# Reading a Minibinder Interface, One Substitution at a Time

The target is a DUF4304 domain-containing protein from Pseudonocardiaceae, and the binder is an 83-residue minibinder.

Target sequence: MKRADVDEVLREFDEVVRRAGFTGNRGNYRLVNGVHVKVLLDKFGWDPQLGWGFLLDVTDSSKKDDWGKVPPESRMQVIPYTLQKALGRNKLSELYADNPVLRSRLRSGWFAFDHADRLRALLATVLEPALTHVRAWSETELTGRV

Starting binder sequence: SRRAELERFERIAATLLRERYGVDPASVAPVPRGEINIRMLRDDLRALVEGDEDEDLSEEQRRAADRKIAQQVLGVVRRLLAQ

Co-folded model of the target and the binder:
């Protein structure tokens, strides 16, 4: 599975992103309030069973200091633990029924996938809840609160 | 340094295999080749050490999956140290 294949699957979800109130594409999304979301992608090692992982890397660019840095309390990441309550206990496990190793890797803090169809099913399950969580986070006056 | 971090990863993975999973770490050969992301390697090891619960896996399934991940991590670390 190549990086271009991942980007093509991400494009299939552009309407989900727009319905959630974000602009942008291909894993780089924004709210008008200055919040930026990046789908951070990377490979797990050499073994195809280790596959890929993504998380959402979120920064509130409206909180940049004079040096262009965003303080840690104005950043967050959406990882599997972030969505555990919103999705319910069974939703993620069903995506990995055929691969307990990939399922166990969710505890690494990455949404794991090994091929395009799993990524597609994963995004169909997690992307809207993730963006909803980001929107709610961005609307709190207490940046950095859990 | 990078090498010191990898040596620490090797010790952690080998200890997990021996003490938690009953696998002789000497039996784990270095992996042959491939691109390697050390950040995800570190995150895998952290998750194994912390041992967080998974409500949807039985303890036996979780143990088997984690044993395989620990073996894979050790094989990758040993490949990197051989370079």
């Amino acid at each position: 599975m190549k990086r271009a294949d991942v980007d093509e699957v991400l494009r299939e979800f552009d309407e989900v992103v727009r319905r959630a109130g974000f602009t942008g594409n291909r894993g780089n999304y924004r709210l008008v309030n200055g919040v930026h979301v990046k789908v951070l992608l990377d490979k797990f090692g050499w073994d195809p069973q280790l596959g890929w992982g993504f998380l959402l890397d979120v920064t509130d660019s409206s909180k940049k200091d004079d040096w262009g840095k965003v303080p840690p309390e104005s950043r967050m990441q959406v990882i599997p633990y972030t969505l555990q309550k919103a999705l319910g206990r069974n939703k993620l496990s069903e995506l990995y029924a055929d691969n307990p190793v990939l399922r166990s890797r969710l505890r690494s803090g990455w949404f794991a996938f090994d091929h395009a169809d799993r990524l597609r099913a994963l995004l169909a399950t997690v992307l809207e809840p993730a963006l909803t969580h980001v929107r709610a986070w961005s609307e709190t006056e207490l940046t950095g609160r859990v | 340094s990078r090498r010191a971090e990898l040596e620490r990863f090797e010790r952690i993975a080998a200890t997990l295999l021996r003490e938690r999973y009953g696998v002789d770490p000497a039996s784990v050969a270095p992996v042959p080749r491939g691109e390697i992301n050390i950040r995800m390697l570190r995150d895998d090891l952290r998750a194994l050490v912390e041992g967080d619960e998974d409500e949807d896996l039985s303890e036996e399934q979780r143990r088997a999956a984690d044993r395989k991940i620990a073996q894979q991590v050790l094989g990758v670390v040993r490949r990197l140290l051989a370079q």

Every structure and every change in binding described here comes from computation; nothing was measured at the bench.

## D54→M with D66→L

Problem: In the starting design, two binder acids face target arginines. D54, in a loop, forms a salt bridge with the target's R103. D66, on helix 3, pairs with R107 and hydrogen-bonds to S104. What happens if both become hydrophobic, as M54 and L66?

Solution: Predicted affinity falls sharply, and the starting design remains the best design so far. The model finds no reliable placement for this candidate, so its new contacts can't be read. A likely reason is that neither methionine nor leucine can pair with an arginine's charge. The two substitutions were made together, so the blame can't be divided.

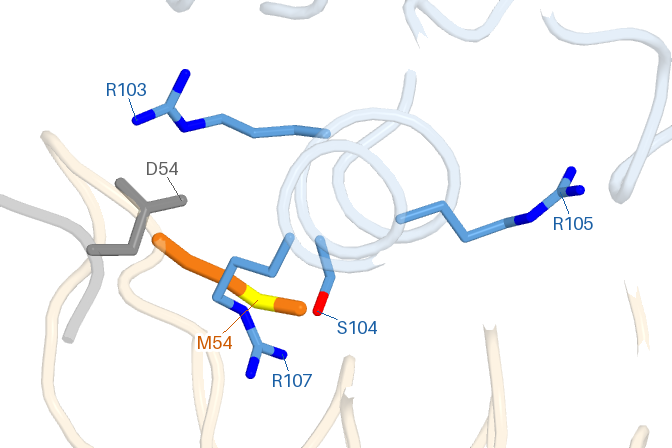
Close-up of D54→M beside the target's R103, S104, R105 and R107, laid onto the earlier design's pose, with the old side chain gray, the new one orange and the target blue. Here and below, any dashes link polar atoms that lie close in one sampled model; the description keeps to bonds found in a majority of the models.

## D54→S

Problem: Here D54 changes alone, to serine. The side chain becomes smaller and loses its charge but stays polar. Is that enough opposite the target's R103?

Solution: The prediction barely moves, and D54 stays. S54 replaces the salt bridge with a hydrogen bond to R103. Nearby, the binder's E35 now packs against K43 and D52 against R107, while E55 loses its packing on R89. Perhaps a polar partner for R103 is sufficient in this loop.

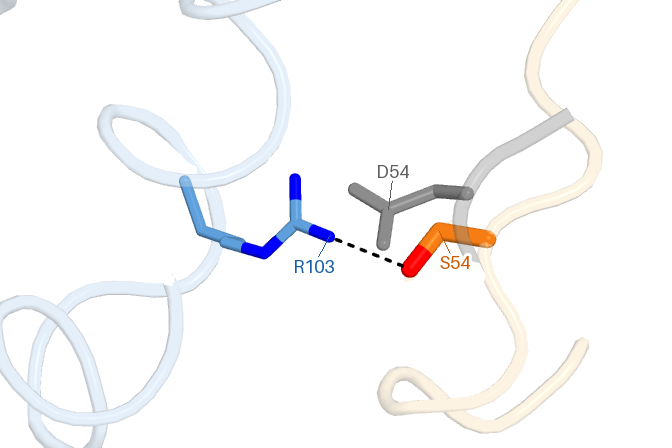
Close-up of D54→S with the target's R103.

## D43→N

Problem: D43, on the binder's helix 2, packs against the target's S108 and hydrogen-bonds to W110. Asparagine has nearly the same shape and can also hydrogen-bond, but carries no charge. Does the charge matter?

Solution: This candidate comes out behind in the prediction, so D43 is kept. No dependable pose emerges for N43, which leaves its contacts unknown. Since size and polarity hardly change, the lost negative charge is the natural suspect on a target surface rich in arginine.

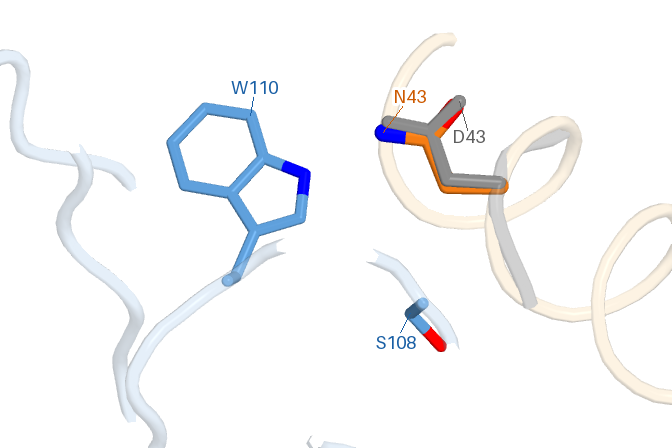
Close-up of D43→N near the target's S108 and W110, laid onto the earlier design's pose.

## D66→E

Problem: D66 on helix 3 touches two target residues, with a salt bridge to R107 and a hydrogen bond to S104. Glutamate keeps the charge on a longer side chain. Can it serve both partners?

Solution: It serves only one, yet the candidate is predicted to bind about as well as before, and D66 stays. E66 holds the salt bridge with R107 and loses S104. The backbone of the binder's G51 gains a hydrogen bond to R107 and D52 packs there too, while E55 no longer packs on R89. These gains may offset the losses.

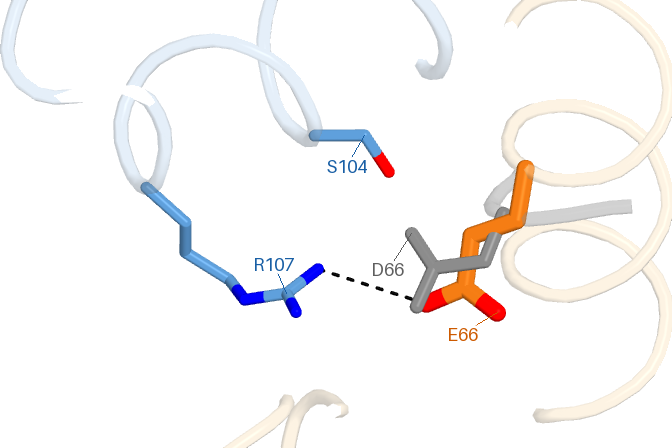
Close-up of D66→E with the target's S104 and R107.

## D44→S

Problem: D44, on helix 2, forms a salt bridge with the target's R105. Serine is shorter and uncharged. How much does the design depend on that pairing?

Solution: Little, it seems: predicted affinity is essentially unchanged, and D44 is retained. S44 makes only marginal contact with the target's F44 and S108. Elsewhere, the binder's P32 packs on W46 and L41 on F44, while M40 loses K43. The new hydrophobic packing may make up for the missing salt bridge.

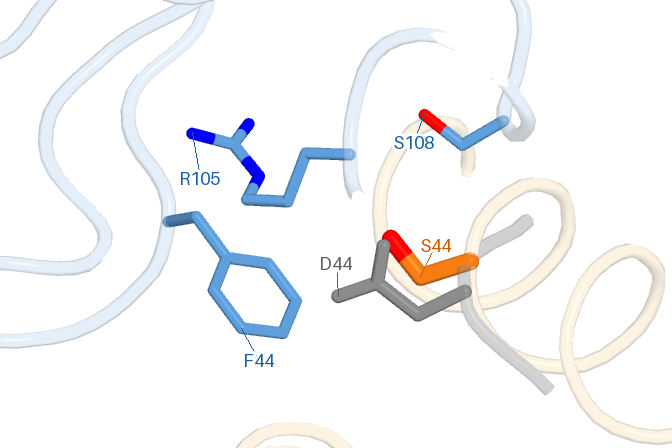
Close-up of D44→S around the target's F44, R105 and S108.

## R39→M with E55→I

Problem: R39, on helix 2, packs against the target's W110. E55, in a loop, packs on R89 and forms a salt bridge with it. Both give up their charge here, becoming M39 and I55. Does the interface hold?

Solution: Overall it does, with no clear shift in the prediction, and neither substitution is adopted. M39 has only a glancing contact with L40, while I55 packs on S104. The binder's D54 loses its salt bridge with R103, and D56 loses its hydrogen bond to S93 and its packing on R103. In return, P32 packs on W46 and Q72 on F44. The pair can't be separated, so either change could be masking the other.

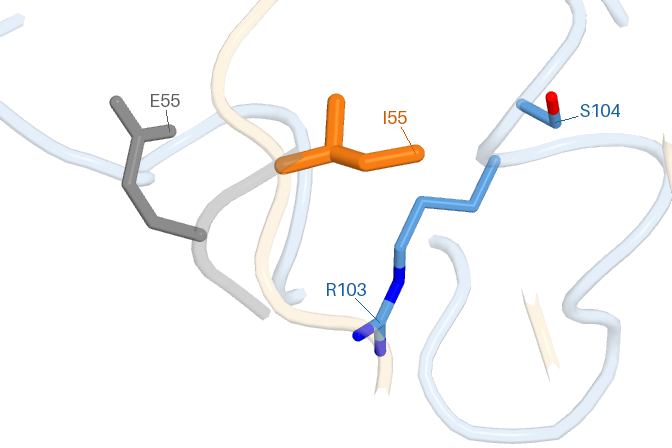
Close-up of E55→I with the target's R103 and S104, the old binder laid onto the new pose.

## D66→N with K68→H

Problem: Two helix 3 residues change together. D66 bonds to the target's S104 and R107, as before; K68 hydrogen-bonds to Q49 and packs on V101. What do asparagine and histidine preserve?

Solution: They preserve enough for a level result, though not for a place in the best design so far. N66 keeps the hydrogen bond to S104 but, being uncharged, has no salt bridge with R107. H68 still packs on V101 and trades Q49 for a hydrogen bond to D47. Packing by the binder's M40 on K43 and E55 on R89 disappears.

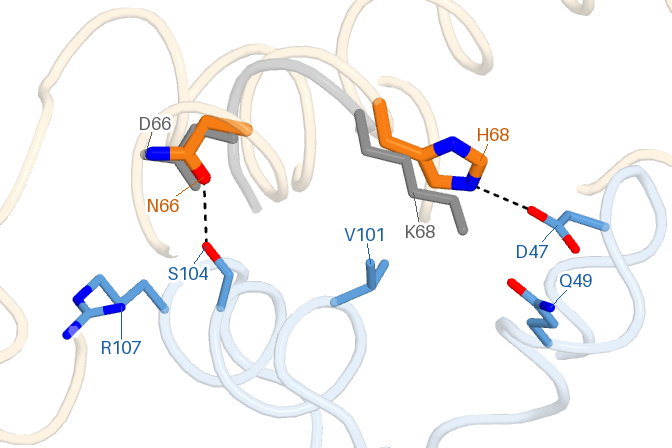
Close-up of D66→N and K68→H with the target's D47, Q49, V101, S104 and R107.

## V31→P with D44→R

Problem: V31, in a loop, packs on the target's W46, and D44 pairs with R105. This candidate puts proline at 31 and reverses the charge at 44. Will the site accept both?

Solution: It is a far poorer predicted binder, and both original residues stay. With no trustworthy pose, the contacts offer no explanation. Placing R44 near the target's R105 would set like charges against each other, which may contribute, but V31→P could be equally responsible.

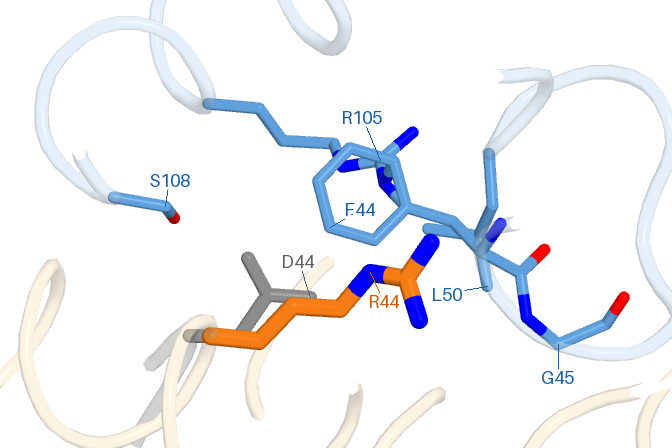
Close-up of D44→R near the target's F44, G45, L50, R105 and S108, laid onto the earlier design's pose.

## D52→E with K68→T

Problem: D52, in a loop, only grazes the target's R107. K68, on helix 3, hydrogen-bonds to Q49 and packs on V101. What do a longer acid at 52 and a shorter, uncharged residue at 68 do?

Solution: Together they come out ahead in the prediction, and both are carried forward. The backbone of E52 now hydrogen-bonds to R107. T68 gives up Q49 but keeps its packing on V101, and the binder's E55 loses its packing on R89. Removing a positive charge from the binder may suit this arginine-rich target, but the two effects can't be told apart.

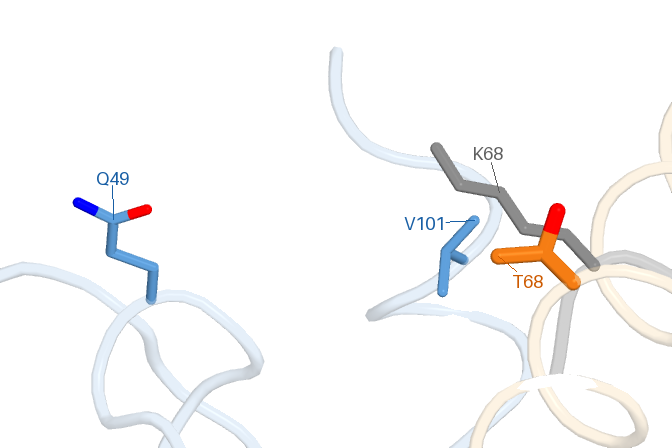
Close-up of K68→T with the target's Q49 and V101.

## D44→E

Problem: Position 44 still holds aspartate, in a salt bridge with the target's R105. Glutamate has the same charge and a longer side chain. Does the extra length help?

Solution: Predicted affinity rises, and E44 joins the best design so far. It keeps the salt bridge and also packs on the target's F44, R105 and S108. The binder's I69 now packs on S104 and Q72 on W46. The likely advantage is reach, which lets one side chain pair its charge and pack as well.

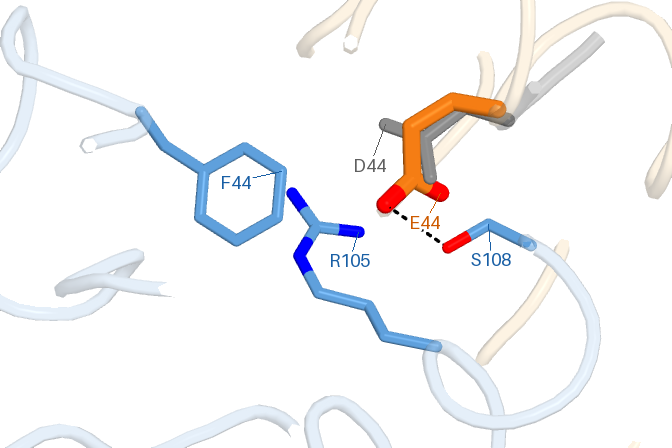
Close-up of D44→E with the target's F44, R105 and S108.

## E35→S with V76→A

Problem: E35, in a loop, forms a salt bridge with the target's K43 and a backbone-to-backbone hydrogen bond with W46. V76, on helix 3, packs on W46. Both shrink here, to S35 and A76. Can the design spare those contacts?

Solution: Apparently so, as this is a better predicted binder and both substitutions are kept. S35 only brushes K43, G45 and W46, and A76 has no steady contact with the target. The one visible gain is the binder's P32 packing on W46. The contacts don't account for the improvement, nor do they show which change matters.

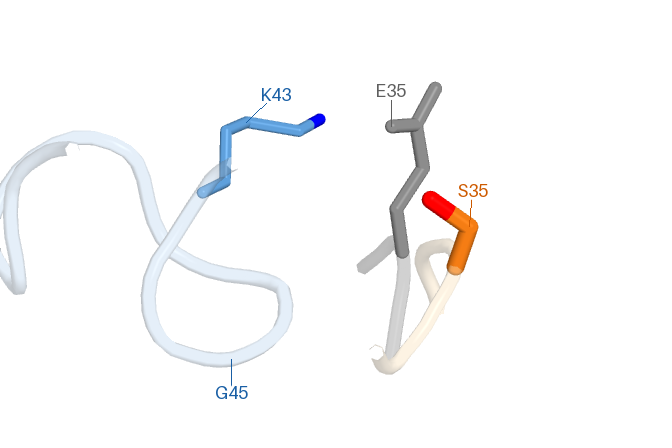
Close-up of E35→S with the target's K43 and G45.

## N37→F

Problem: N37, in a loop, packs on the target's D42 and hydrogen-bonds to it. Phenylalanine offers a large aromatic surface but no polar group. Is that a good exchange?

Solution: The prediction drops a long way, and N37 stays. F37 packs on both D42 and K43, and the binder's S35 gains a backbone-to-backbone hydrogen bond with G45, yet the hydrogen bond to D42 is gone. Extra packing probably can't replace a polar partner for that charged residue.

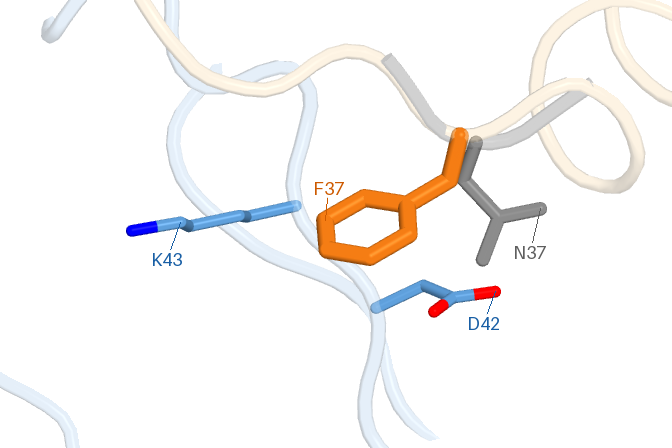
Close-up of N37→F with the target's D42 and K43.

## N37→V with G51→N

Problem: Valine is a smaller hydrophobic choice at 37, where asparagine bonds to the target's D42. Alongside it, G51, a loop residue that just touches R107, becomes asparagine. Does the smaller side chain fit better?

Solution: This candidate also falls behind, and neither substitution is kept. V37 packs on D42 without the hydrogen bond, and N51 makes no lasting contact. On W46, packing by the binder's A76 replaces that of P32. Losing the polar contact at 37 is a plausible cause, though N51 may share it.

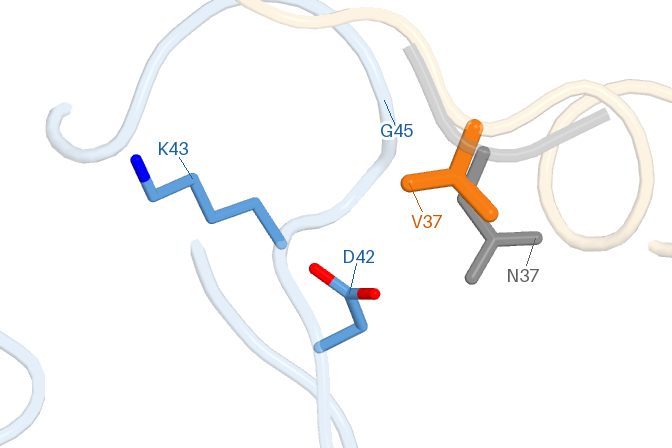
Close-up of N37→V with the target's D42, K43 and G45.

## G51→D

Problem: G51 has no side chain and scarcely meets the target's R107. What does an acid do in its place?

Solution: The predicted binding improves, and D51 is carried forward. It has no steady contact of its own. Instead, the binder's S35 hydrogen-bonds to K43 and I36 packs on W46. Added negative charge near a basic surface may help at a distance, but the contacts don't prove it.

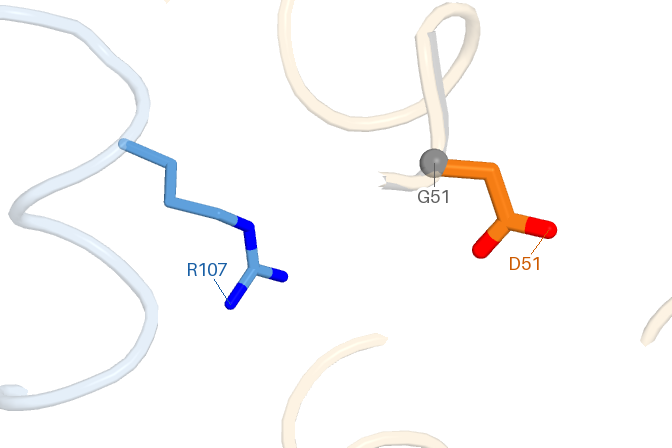
Close-up of G51→D near the target's R107.

## E44→L

Problem: E44 now packs on the target's F44 and forms a salt bridge with R105. Leucine could keep the packing but not the charge. Which matters more?

Solution: Predicted affinity falls heavily, so E44 stays. L44 packs on F44 and S108, but the salt bridge is lost. The binder also loses S35's hydrogen bond to K43, M40's packing on K43 and Q72's hydrogen bond to R105, while Q72 gains one to D47. A hydrophobic side chain beside R105 probably leaves that charge poorly answered.

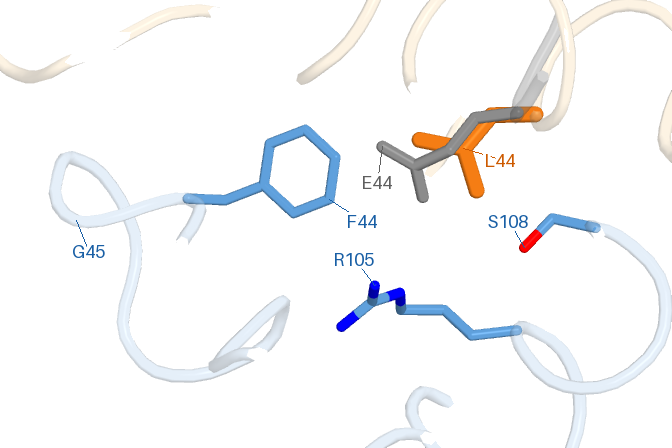
Close-up of E44→L with the target's F44, G45, R105 and S108.

## L57→Q

Problem: L57, in a loop, packs on the target's P100 and R103. Glutamine is similar in length but polar. Does this spot need a greasy residue?

Solution: Not strictly, since the prediction stays roughly level; L57 is retained. Q57 still packs on R103, and the binder's Q61 takes over on P100. D56 loses its S93 contacts and its salt bridge with R103, though its backbone gains a hydrogen bond to R103. This redistribution may explain the even result.

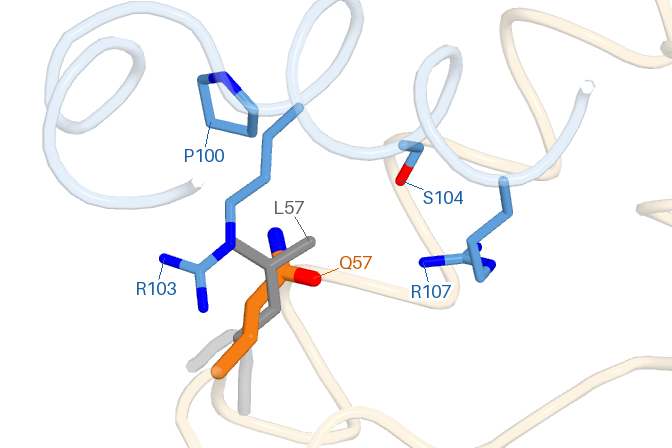
Close-up of L57→Q with the target's P100, R103, S104 and R107.

## R33→D with M40→P

Problem: M40, on helix 2, packs on the target's D42, K43, F44 and W110. R33, in a loop, only skims W46. What if they become proline and aspartate?

Solution: The result is a much poorer predicted binder, and both changes are dropped. P40 keeps D42 and F44 but loses K43 and W110; D33 still only skims W46. The binder's R39 swaps its hydrogen bond to Q77 for a salt bridge with D42, S35 loses K43, and E44 packs on R105. Proline tends to disrupt helices, a probable factor, but R33→D isn't ruled out.

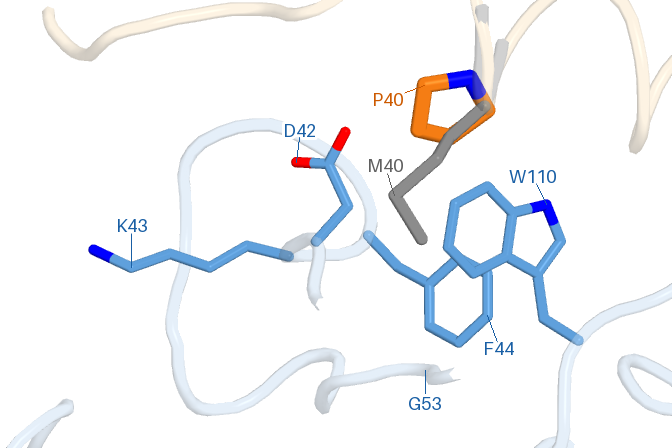
Close-up of M40→P with the target's D42, K43, F44, G53 and W110.

## The final design

The overall best is the G51→D candidate, which also carries E35→S, D44→E, D52→E, K68→T and V76→A. It is predicted to bind far better than the starting design.

Final binder sequence: SRRAELERFERIAATLLRERYGVDPASVAPVPRGSINIRMLRDELRALVEDEEDEDLSEEQRRAADRTIAQQVLGAVRRLLAQ

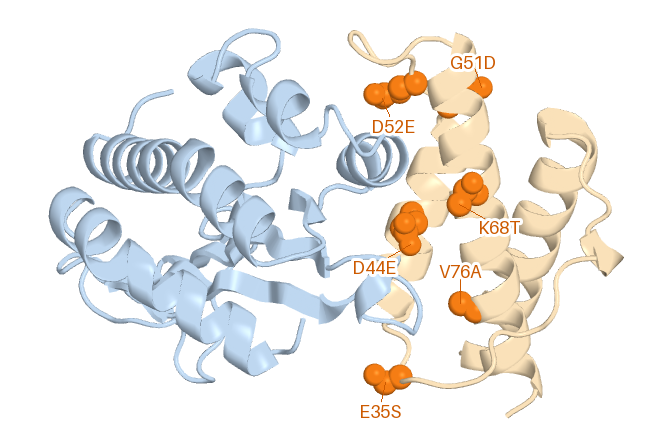
The whole final complex, with the target pale blue, the binder pale orange and the side chains that differ from the start shown as orange spheres.

## What this target wants from a binder

The predictions favor an acidic binder face against the target's arginines. Position 44 is the clearest case: glutamate, which reaches R105 and packs on F44, beats aspartate, serine only matches aspartate, and leucine is far worse than glutamate. At 43, aspartate is favored over asparagine. An acid at 51 also helps, though without a direct contact to explain it.

Positions 54 and 66 are more forgiving. Serine at 54 and glutamate at 66 hold level, as does asparagine at 66 alongside a change at 68. Making both hydrophobic at once is strongly disfavored.

At 37, the predictions favor asparagine, which hydrogen-bonds to the target's D42. Phenylalanine is much worse, and valine is worse in a paired test.

Hydrophobic contacts still matter. M40 covers D42, K43, F44 and W110, and V31 and I36 pack on W46. Proline at 40 or 31 is best avoided, though each was tested only with a partner. Position 57 accepts leucine or glutamine. Small residues at 35, 68 and 76 sit in the best design, but their separate contributions remain unknown.